# Fitting an antibody to the acidic and hydrophobic surface of a nuclease domain

A surface that mixes carboxylates with exposed hydrophobic side chains asks a binder to cover the greasy parts without stripping charged groups of water and leaving them unpaired. The target here, a Phage-Barnase-EndoU-ColicinE5/D-RelE like nuclease 2 domain-containing protein from a Candidatus Aenigmatarchaeota archaeon, posed that problem to an antibody Fv. All structures and binding effects were model predictions, and experiments might show otherwise.

Target sequence: MHLFKDKFGRNIRLTEERLQHIITDHPELLKPTGKIEETLMFPSIVIKSEDDPYVWLYYRPYKVFTRQKSFLLVIVKISNGEGFAITAFFVKNLQKGEVVWKA

Starting antibody: VH: QVQLLQSGAELVRPGASVTLSCKASGYFSAFDVIHWVKQTPVRGLDWIGAFELISSYAASNQKVKGRAILTADKSSSTAYMELRSLTSEDSAVYYCTRSNLVRDDRVWGTGTTVTVSS VL: DVLMTQTPLSLPVSLGGQASISCRSSQSLTLSDGTTFLEWYLQKPGQSPKLLIYKGSNRFSGVPDRFSGSGSGTDFTLKISRVETEDLGVYYCFQSISPDKTFGGGTKLEIK

Structure prediction before any mutation:
């Protein structure tokens, strides 16, 4: 179990099962725990998903050698003021939704 | 309650390509993952690959790597698998199945029979 | 590739009897916290497969409690108490711990 704080002071849990999912399905994300922690605490943009208002999307830019993927996206489900990390991967574009934080 | 309706049976020749479709009766979520599973009497079920809508990440197993193209269109709620360079080994029933990154969902399609014959 | 070996290939059973199906993996499917990347499916004749058990032992929504999954590491068992005619079909185990996800070869449950 990994426990992180997000930008808003909430506890965000990352289980070993979710971490294994990220490692298995998104192998391009090297050393994911450190980047996930950094993105949760210091995002550039945070968006509430249009598909589920309890799902929050944390974006942080990273230098990648390709221009196709320039943000780490961390997807979190919020419940009772706490969060559960669902997955993380690199993306080029932001999802549509309500912007709730912007650096 | 949500169903995945798959395209009809295909009869194709060796060397050709086929595109199978998988349409949800409702809408795809950005958090949906569409998997494809092959079934033959001899080998049973074989996982072919998956397409993750939110990332546009597609993976396929080694047996079909380079021949399988997995896509989905959220606006039409339809997923596709194109399988190229068909051989008789590709004759099978192909299922799509949907999981979700946020919810514990699992829905299966109706299956499409592909017959590759000379 | 993670090799998944099911036994038996065919399992005759009396109605109302108990069935036990084994699945063995070539690598551990269980993480250090006990989480297990193993699912069980049933495909009834003429139907699509249906999820029965996920994470090794969790019954999927709508699955009767006479189905139970157990095991850890590399050895897993699906048990069915009081077998009914609706339980007949082919059972598959499935691993998702590796990028190349794999099914077992299947076990056909049939009436004696």
């Amino acid at each position: 179990m990994h426990l992180f704080k997000d930008k808003f002071g909430r506890n965000i849990r990352l289980t070993e099962e979710r971490l294994q999912h990220i490692i298995t399905d998104h192998p391009e994300l090297l050393k994911p725990t450190g980047k996930i922690e950094e993105t949760l605490m210091f995002p550039s943009i945070v968006i509430k998903s249009e598909d589920d208002p309890y799902v929050w999307l944390y974006y942080r830019p990273y230098k990648v050698f390709t221009r196709q993927k320039s943000f780490l996206l961390v997807i979190v489900k919020i419940s009772n003021g706490e969060g559960f990390a669902i997955t993380a991967f690199f993306v080029k574009n932001l999802q549509k939704g309500e912007v709730v934080w912007k650096a | 309650q949500v169903q995945l309706l798959q395209s009809g049976a295909e009869l194709v020749r060796p060397g050709a390509s086929v595109t199978l479709s998988c349409k949800a009766s409702g809408y795809f979520s950005a958090f949906d993952v569409i998997h494809w599973v092959k079934q033959t009497p001899v080998r049973g079920l074989d996982w072919i690959g998956a397409f993750e809508l939110i990332s546009s990440y597609a993976a396929s197993n080694q047996k079909v790597k380079g021949r399988a193209i997995l896509t989905a269109d959220k606006s039409s709620s339809t997923a596709y698998m194109e399988l190229r360079s068909l051989t008789s080994e590709d004759s099978a029933v192909y299922y799509c199945t949907r999981s979700n990154l946020v919810r514990d969902d699992r829905v299966w399609g109706t299956g499409t029979t592909v017959t590759v014959s000379s | 590739d993670v090799l998944m070996t099911q036994t038996p290939l065919s399992l005759p059973v009396s109605l109302g009897g108990q069935a036990s199906i084994s699945c063995r993996s070539s690598q551990s499917l269980t993480l250090s916290d006990g989480t297990t990347f193993l699912e069980w499916y049933l495909q009834k004749p003429g139907q699509s497969p249906k999820l029965l058990i996920y994470k090794g032992s969790n019954r999927f929504s709508g699955v009767p409690d006479r189905f139970s999954g157990s095991g850890s590491g590399t050895d897993f068992t699906l048990k069915i108490s009081r077998v009914e005619t609706e339980d007949l079909g082919v059972y598959y185990c499935f691993q998702s711990i590796s990028p190349d996800k794999t099914f077992g070869g299947g076990t056909k449950l049939e009436i004696k």

Numbering runs sequentially along each chain, without an antibody numbering scheme. Antibody residues are marked heavy or light, and unmarked residues belong to the target.

At the start, the heavy chain covered strand residues including Val55, Ile75 and Phe89, and reached the loop residue Asp51. The light chain lay along the helical stretch from Glu16 to Asp25. Each step mutated the parent, the best design up to that point.

## Step 1: light L31G

Predicted affinity fell with light L31G, and the parent stayed. In CDR-L1, light Leu31 had rested against Glu16, Glu17 and Gln20, whereas glycine made no lasting contact. Even these polar residues have methylene groups that a leucine can cover, and losing that cover probably accounted for the drop.

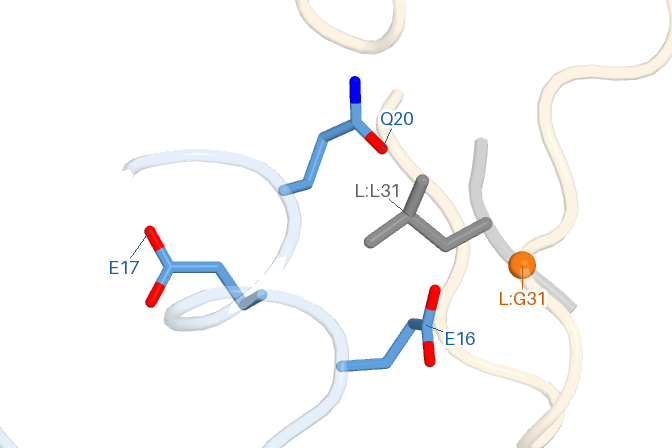
Light L31G beside Glu16, Glu17 and Gln20, with the old side chain gray, the new one orange and target residues blue. Throughout, dashed lines are the polar contacts of just the one model drawn; the discussion ignores those that don't recur across predictions.

## Step 2: heavy F31N + light K101R

Heavy F31N + light K101R was predicted to weaken binding greatly and was discarded. The ring of heavy Phe31, in CDR-H1, had lain against Ser49, Asp51, Val55 and Ile75, and the smaller, polar asparagine held none of them. In CDR-L3, light Arg101 kept the lysine's salt bridge to Asp25. The lost ring was therefore the likelier cause, although neither mutation was tested alone.

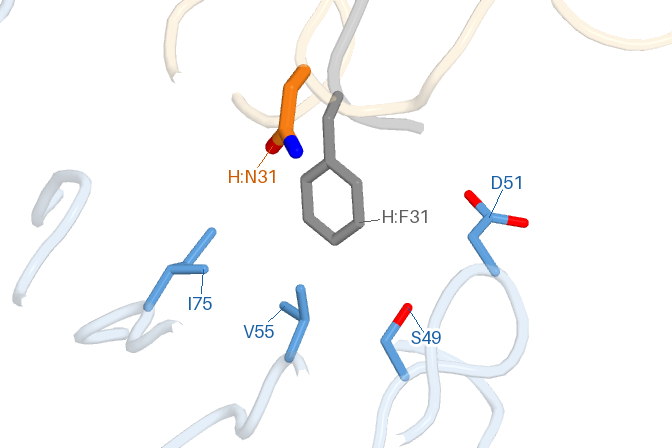
Heavy F31N with Ser49, Asp51, Val55 and Ile75.

## Step 3: heavy F31Y

Heavy F31Y left predicted affinity about level, so phenylalanine was retained. Tyrosine still covered Val55 and Ile75 and formed a hydrogen bond to Ser49, but no longer leaned on Asp51. An aromatic ring seemed to be what mattered, and the new bond may only have repaid the cost of taking a hydroxyl out of water.

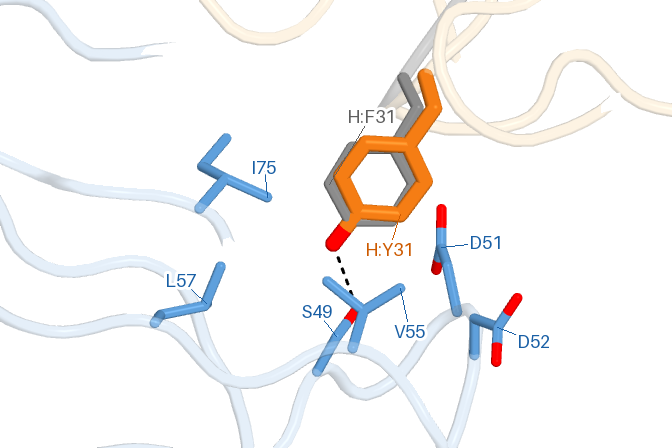
Heavy F31Y among Ser49, Asp51, Val55 and Ile75.

## Step 4: heavy I54F + heavy S55L

The pair heavy I54F + heavy S55L was expected to hurt badly and was rejected. In the parent's CDR-H2, heavy Ile54 met Ile75, Phe89 and Gln95, while heavy Ser55 sat against Phe89. The variant could not be placed reliably on the target, leaving its contacts unknown. Enlarging two neighbors may have crowded the loop.

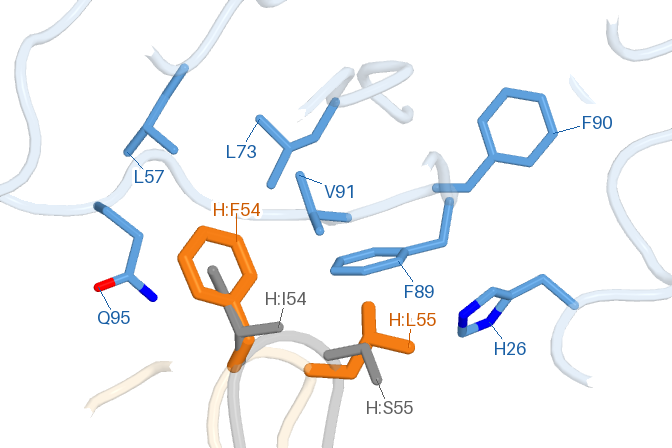
Heavy I54F + heavy S55L near His26, Phe89, Val91 and Gln95.

## Step 5: heavy S55V

With heavy S55V alone, predicted affinity fell, and serine stayed. Valine kept the Phe89 contact and reached Val91. Elsewhere, heavy Ser29 gained a hydrogen bond to Asp51, the heavy Ile54 backbone gained one to Gln95, and heavy Phe31 met Leu57, but heavy Tyr57 left Asp25. These gains did not explain the decline, though the scattered changes suggested that the branched side chain had shifted the fit.

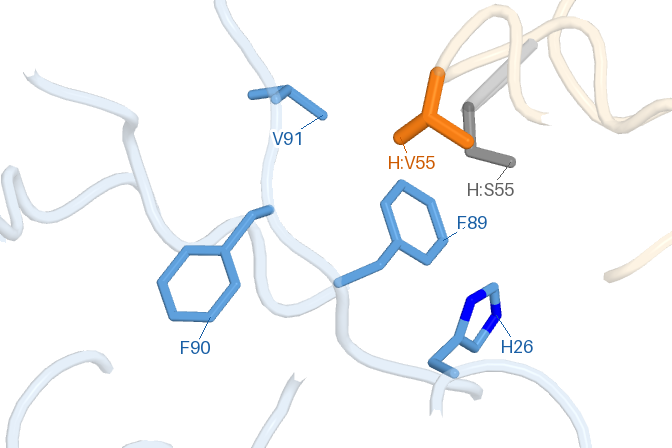
Heavy S55V beside His26, Phe89 and Val91.

## Step 6: heavy Y57N + light K101R

Heavy Y57N + light K101R was predicted to strengthen binding and became the parent. In CDR-H2, heavy Tyr57 had pressed against Asp25, while asparagine settled against His26. Light Arg101 showed no stable contact in this model, where lysine had paired with Asp25. A compact amide may have suited this polar spot better than a bulky ring, but the credit could not be divided between the mutations.

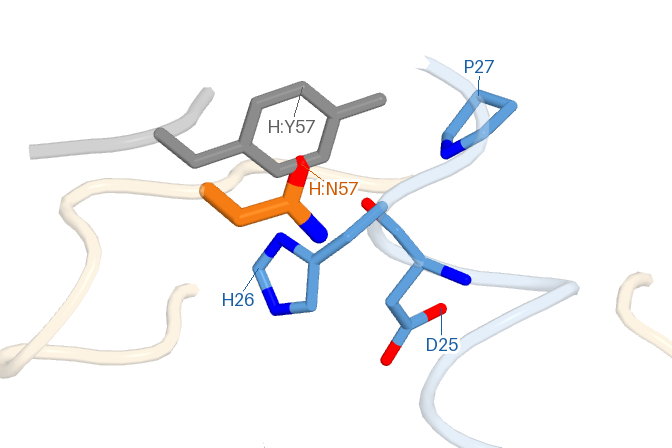
Heavy Y57N with Asp25, His26 and Pro27.

## Step 7: heavy S55D + light L31T

Predicted affinity fell sharply for heavy S55D + light L31T, and neither was kept. Heavy Asp55 still lay on Phe89, an unfavorable place for a carboxylate. Light Thr31 only grazed Glu17, where leucine had contacted Glu16 in this parent. Heavy Glu52 and heavy Asn57 also lost His26, and framework residue heavy Lys74 lost its salt bridge to Asp51. Either mutation could have contributed to this broad loosening.

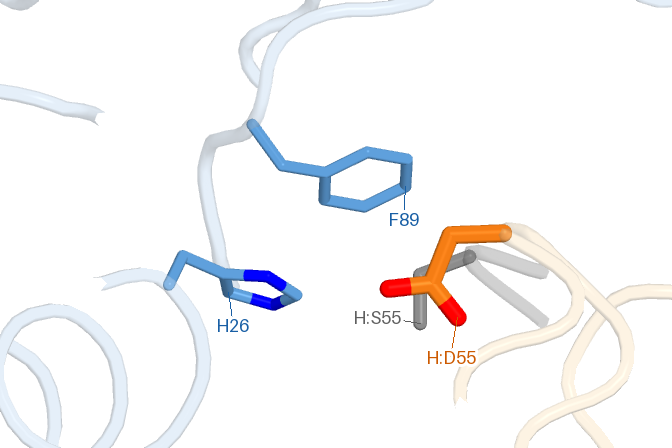
Heavy S55D next to His26 and Phe89.

## Step 8: heavy S55W + light T35R

Heavy S55W + light T35R was expected to hurt severely, so the parent stood. Heavy Ser55 had contacted Phe89, and light Thr35 in CDR-L1 had contacted Glu17, but the variant gave no trustworthy binding geometry. Arginine might in principle have paired with the glutamate. Both replacements were much larger, however, and crowding was a plausible cause.

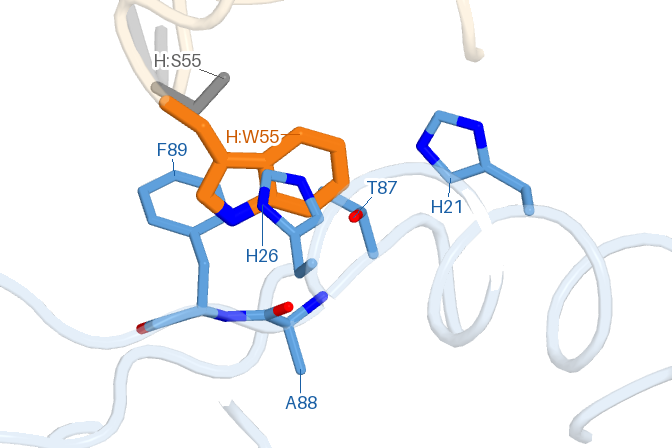
Heavy S55W, laid onto the parent's pose, near His21, His26, Thr87 and Phe89.

## Step 9: heavy F31K + light F37Y

A large fall in predicted affinity followed heavy F31K + light F37Y, which was set aside. Heavy Phe31 had covered the patch around Val55 and Ile75, and light Phe37 in CDR-L1 had touched Glu17. The variant's placement was too uncertain to assign contacts. A charge on that hydrophobic patch was the natural suspect, although the tyrosine's effect was not isolated.

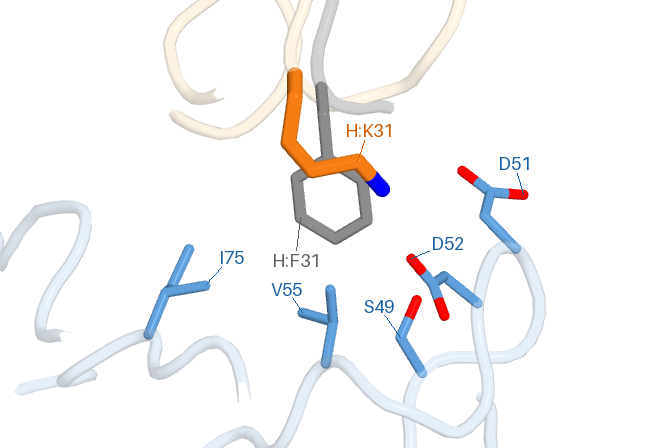
Heavy F31K with Ser49, Asp51, Val55 and Ile75.

## Step 10: light F37L

Light F37L raised predicted affinity and was carried forward. Phenylalanine had rested on Glu17, which leucine only brushed, so added contact did not explain the gain. Perhaps the smaller side chain left the carboxylate better hydrated or let nearby loops settle.

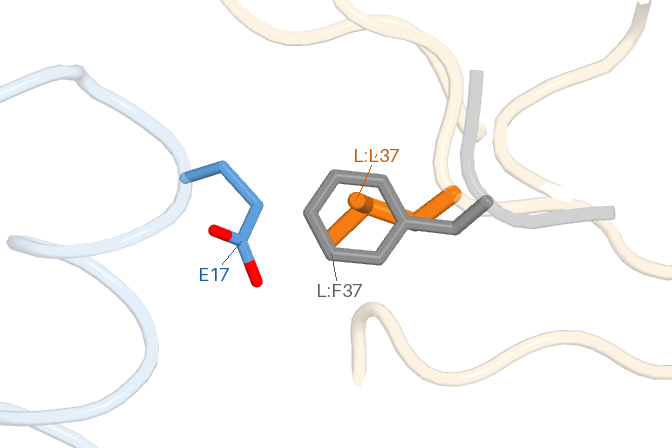
Light F37L beside Glu17.

## Step 11: heavy S55M

On its own, heavy S55M was predicted to weaken binding greatly, and serine again remained. Methionine reached His26 as well as Phe89, and light Ile97 in CDR-L3 gained contact with Gln20 and a backbone hydrogen bond to Thr24. However, heavy Asn57 lost His26 and a hydrogen bond to the Asp25 backbone seen in this parent, while heavy Val102 left Lys77. The longer side chain appeared to displace its neighbor, consistent with limited room at heavy position 55.

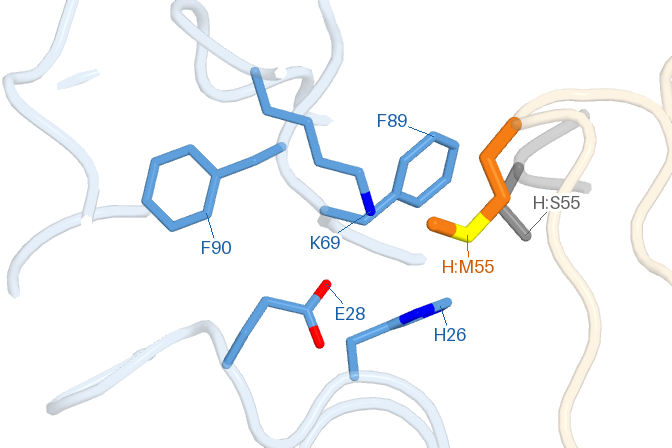
Heavy S55M near His26, Glu28 and Phe89.

## Step 12: heavy N57S + light R101H

Heavy N57S + light R101H lowered predicted affinity and was not adopted. Serine only skimmed Asp25 and His26, without asparagine's hydrogen bond to the target backbone. Light Arg101 formed a salt bridge to Asp25 in this parent, which the shorter, mostly neutral histidine did not replace. Both mutations loosened the hold on Asp25, probably for lack of reach.

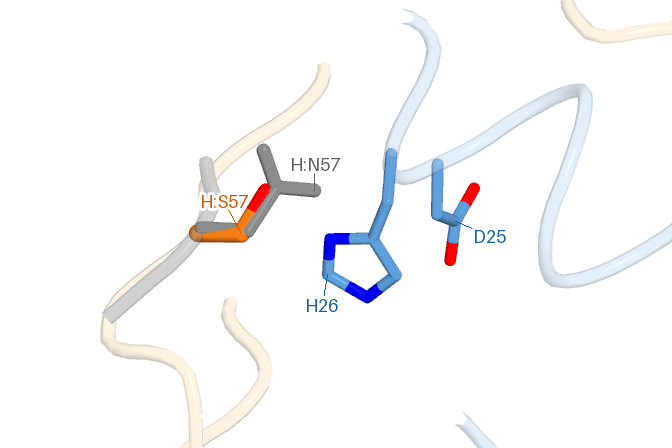
Heavy N57S with Asp25 and His26.

## Step 13: heavy L101F + heavy V102I

The combination heavy L101F + heavy V102I was expected to hurt and was dropped. In CDR-H3, heavy Leu101 had lightly touched Arg18, His21, Ile86 and Thr87, whereas phenylalanine packed against His21 and Ile86. Heavy Ile102 kept valine's contacts with Val55 and Lys77 and added Ile86. The fuller packing did not account for the decline, and the extra bulk may have strained the loop.

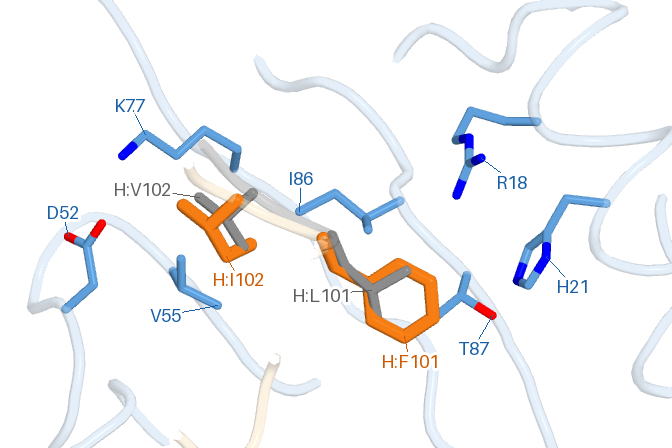
Heavy L101F + heavy V102I among Arg18, His21, Val55, Lys77 and Ile86.

## Step 14: light S32R

Predicted affinity hardly moved with light S32R, leaving the parent in place. Light Ser32 in CDR-L1 had been at the fringe of Glu16, and arginine found no steady partner. A nearby acid was evidently not enough to secure a salt bridge.

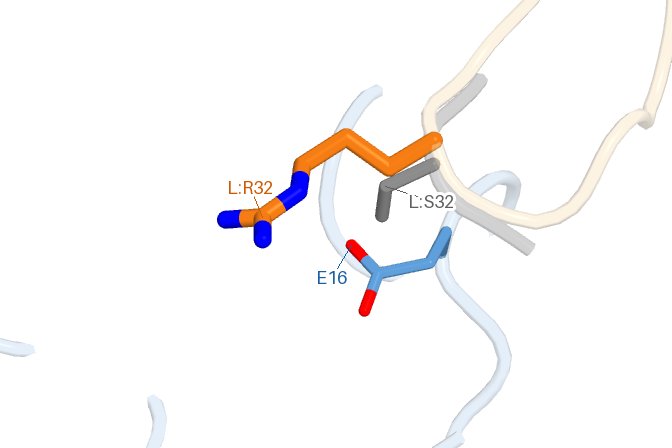
Light S32R near Glu16.

## Step 15: heavy A30S + heavy R103N

Predicted affinity rose with heavy A30S + heavy R103N, and both were kept. Heavy Ala30 in CDR-H1 had bonded to Asp51 through its backbone, while serine offered a hydroxyl for the hydrogen bond. Heavy position 103, in CDR-H3, made no persistent contact before or after. Heavy Phe31 exchanged Ser49 and Asp51 for Ile86, heavy Ile54 left Gln95, and light Ile97 gained packing and a backbone hydrogen bond with Gln20. The serine was a plausible contributor, but an indirect effect of removing the arginine could not be excluded.

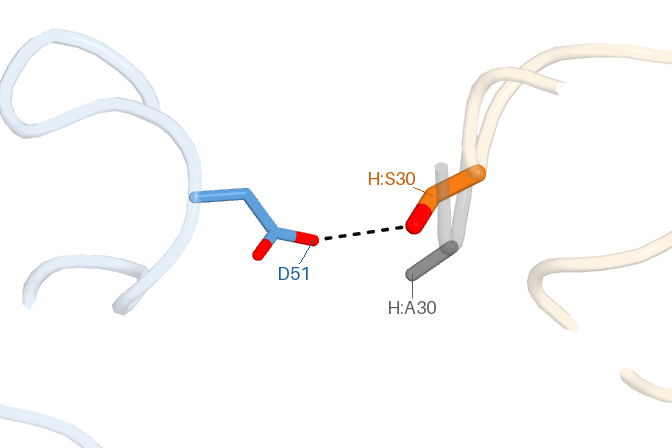
Heavy A30S beside Asp51.

## The resulting design

The best design came from step 15 and carried heavy A30S + Y57N + R103N with light F37L + K101R. Its interface was modelled with confidence, and it was predicted to bind far better than the starting antibody.

Final antibody: VH: QVQLLQSGAELVRPGASVTLSCKASGYFSSFDVIHWVKQTPVRGLDWIGAFELISSNAASNQKVKGRAILTADKSSSTAYMELRSLTSEDSAVYYCTRSNLVNDDRVWGTGTTVTVSS VL: DVLMTQTPLSLPVSLGGQASISCRSSQSLTLSDGTTLLEWYLQKPGQSPKLLIYKGSNRFSGVPDRFSGSGSGTDFTLKISRVETEDLGVYYCFQSISPDRTFGGGTKLEIK

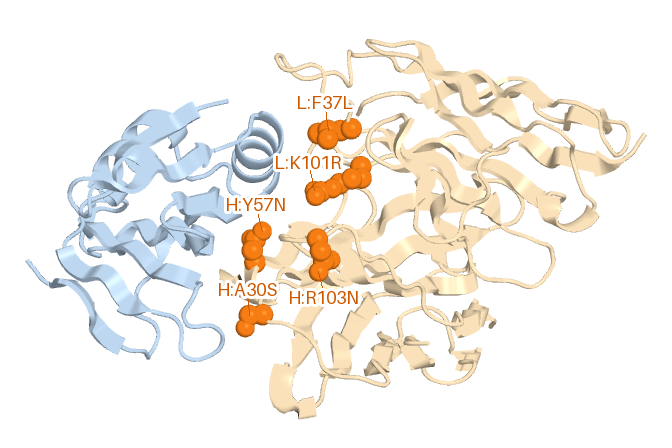
The whole final complex, with the target pale blue, the antibody pale orange and side chains that differ from the start as orange spheres.

## What the predictions favored at this site

On the strands, the predictions favored an aromatic ring at heavy position 31, covering Val55, Ile75 and Ile86. Phenylalanine and tyrosine performed alike, while variants carrying asparagine or lysine fared far worse. Heavy Ile54 and heavy Val102 completed the hydrophobic cover. Against Phe89, heavy position 55 did best as a small serine, and every variant with a larger residue there lost predicted affinity.

The polar margins favored hydrogen-bond donors and positive charges able to reach their partners. Heavy Ser30 and heavy Lys74 held Asp51, heavy Asn57 and light Arg101 held Asp25, and heavy Glu52 bonded to His26, although its charge lay close to Asp25. Along the helical stretch, medium aliphatic side chains were preferred, with light Leu31 over Glu16, Glu17 and Gln20, and light Leu37 ending up against Gln20. Backbone hydrogen bonds from light Ile97 to Gln20 and Thr24, and from heavy Leu101 to Arg18, added support.

The predictions argued against adding bulk at heavy positions 54 and 55 or at the tip of CDR-H3, trimming light Leu31, and shortening both partners of Asp25. Extra contacts often came with lower predicted affinity, so a close fit appeared to matter more than covering additional surface.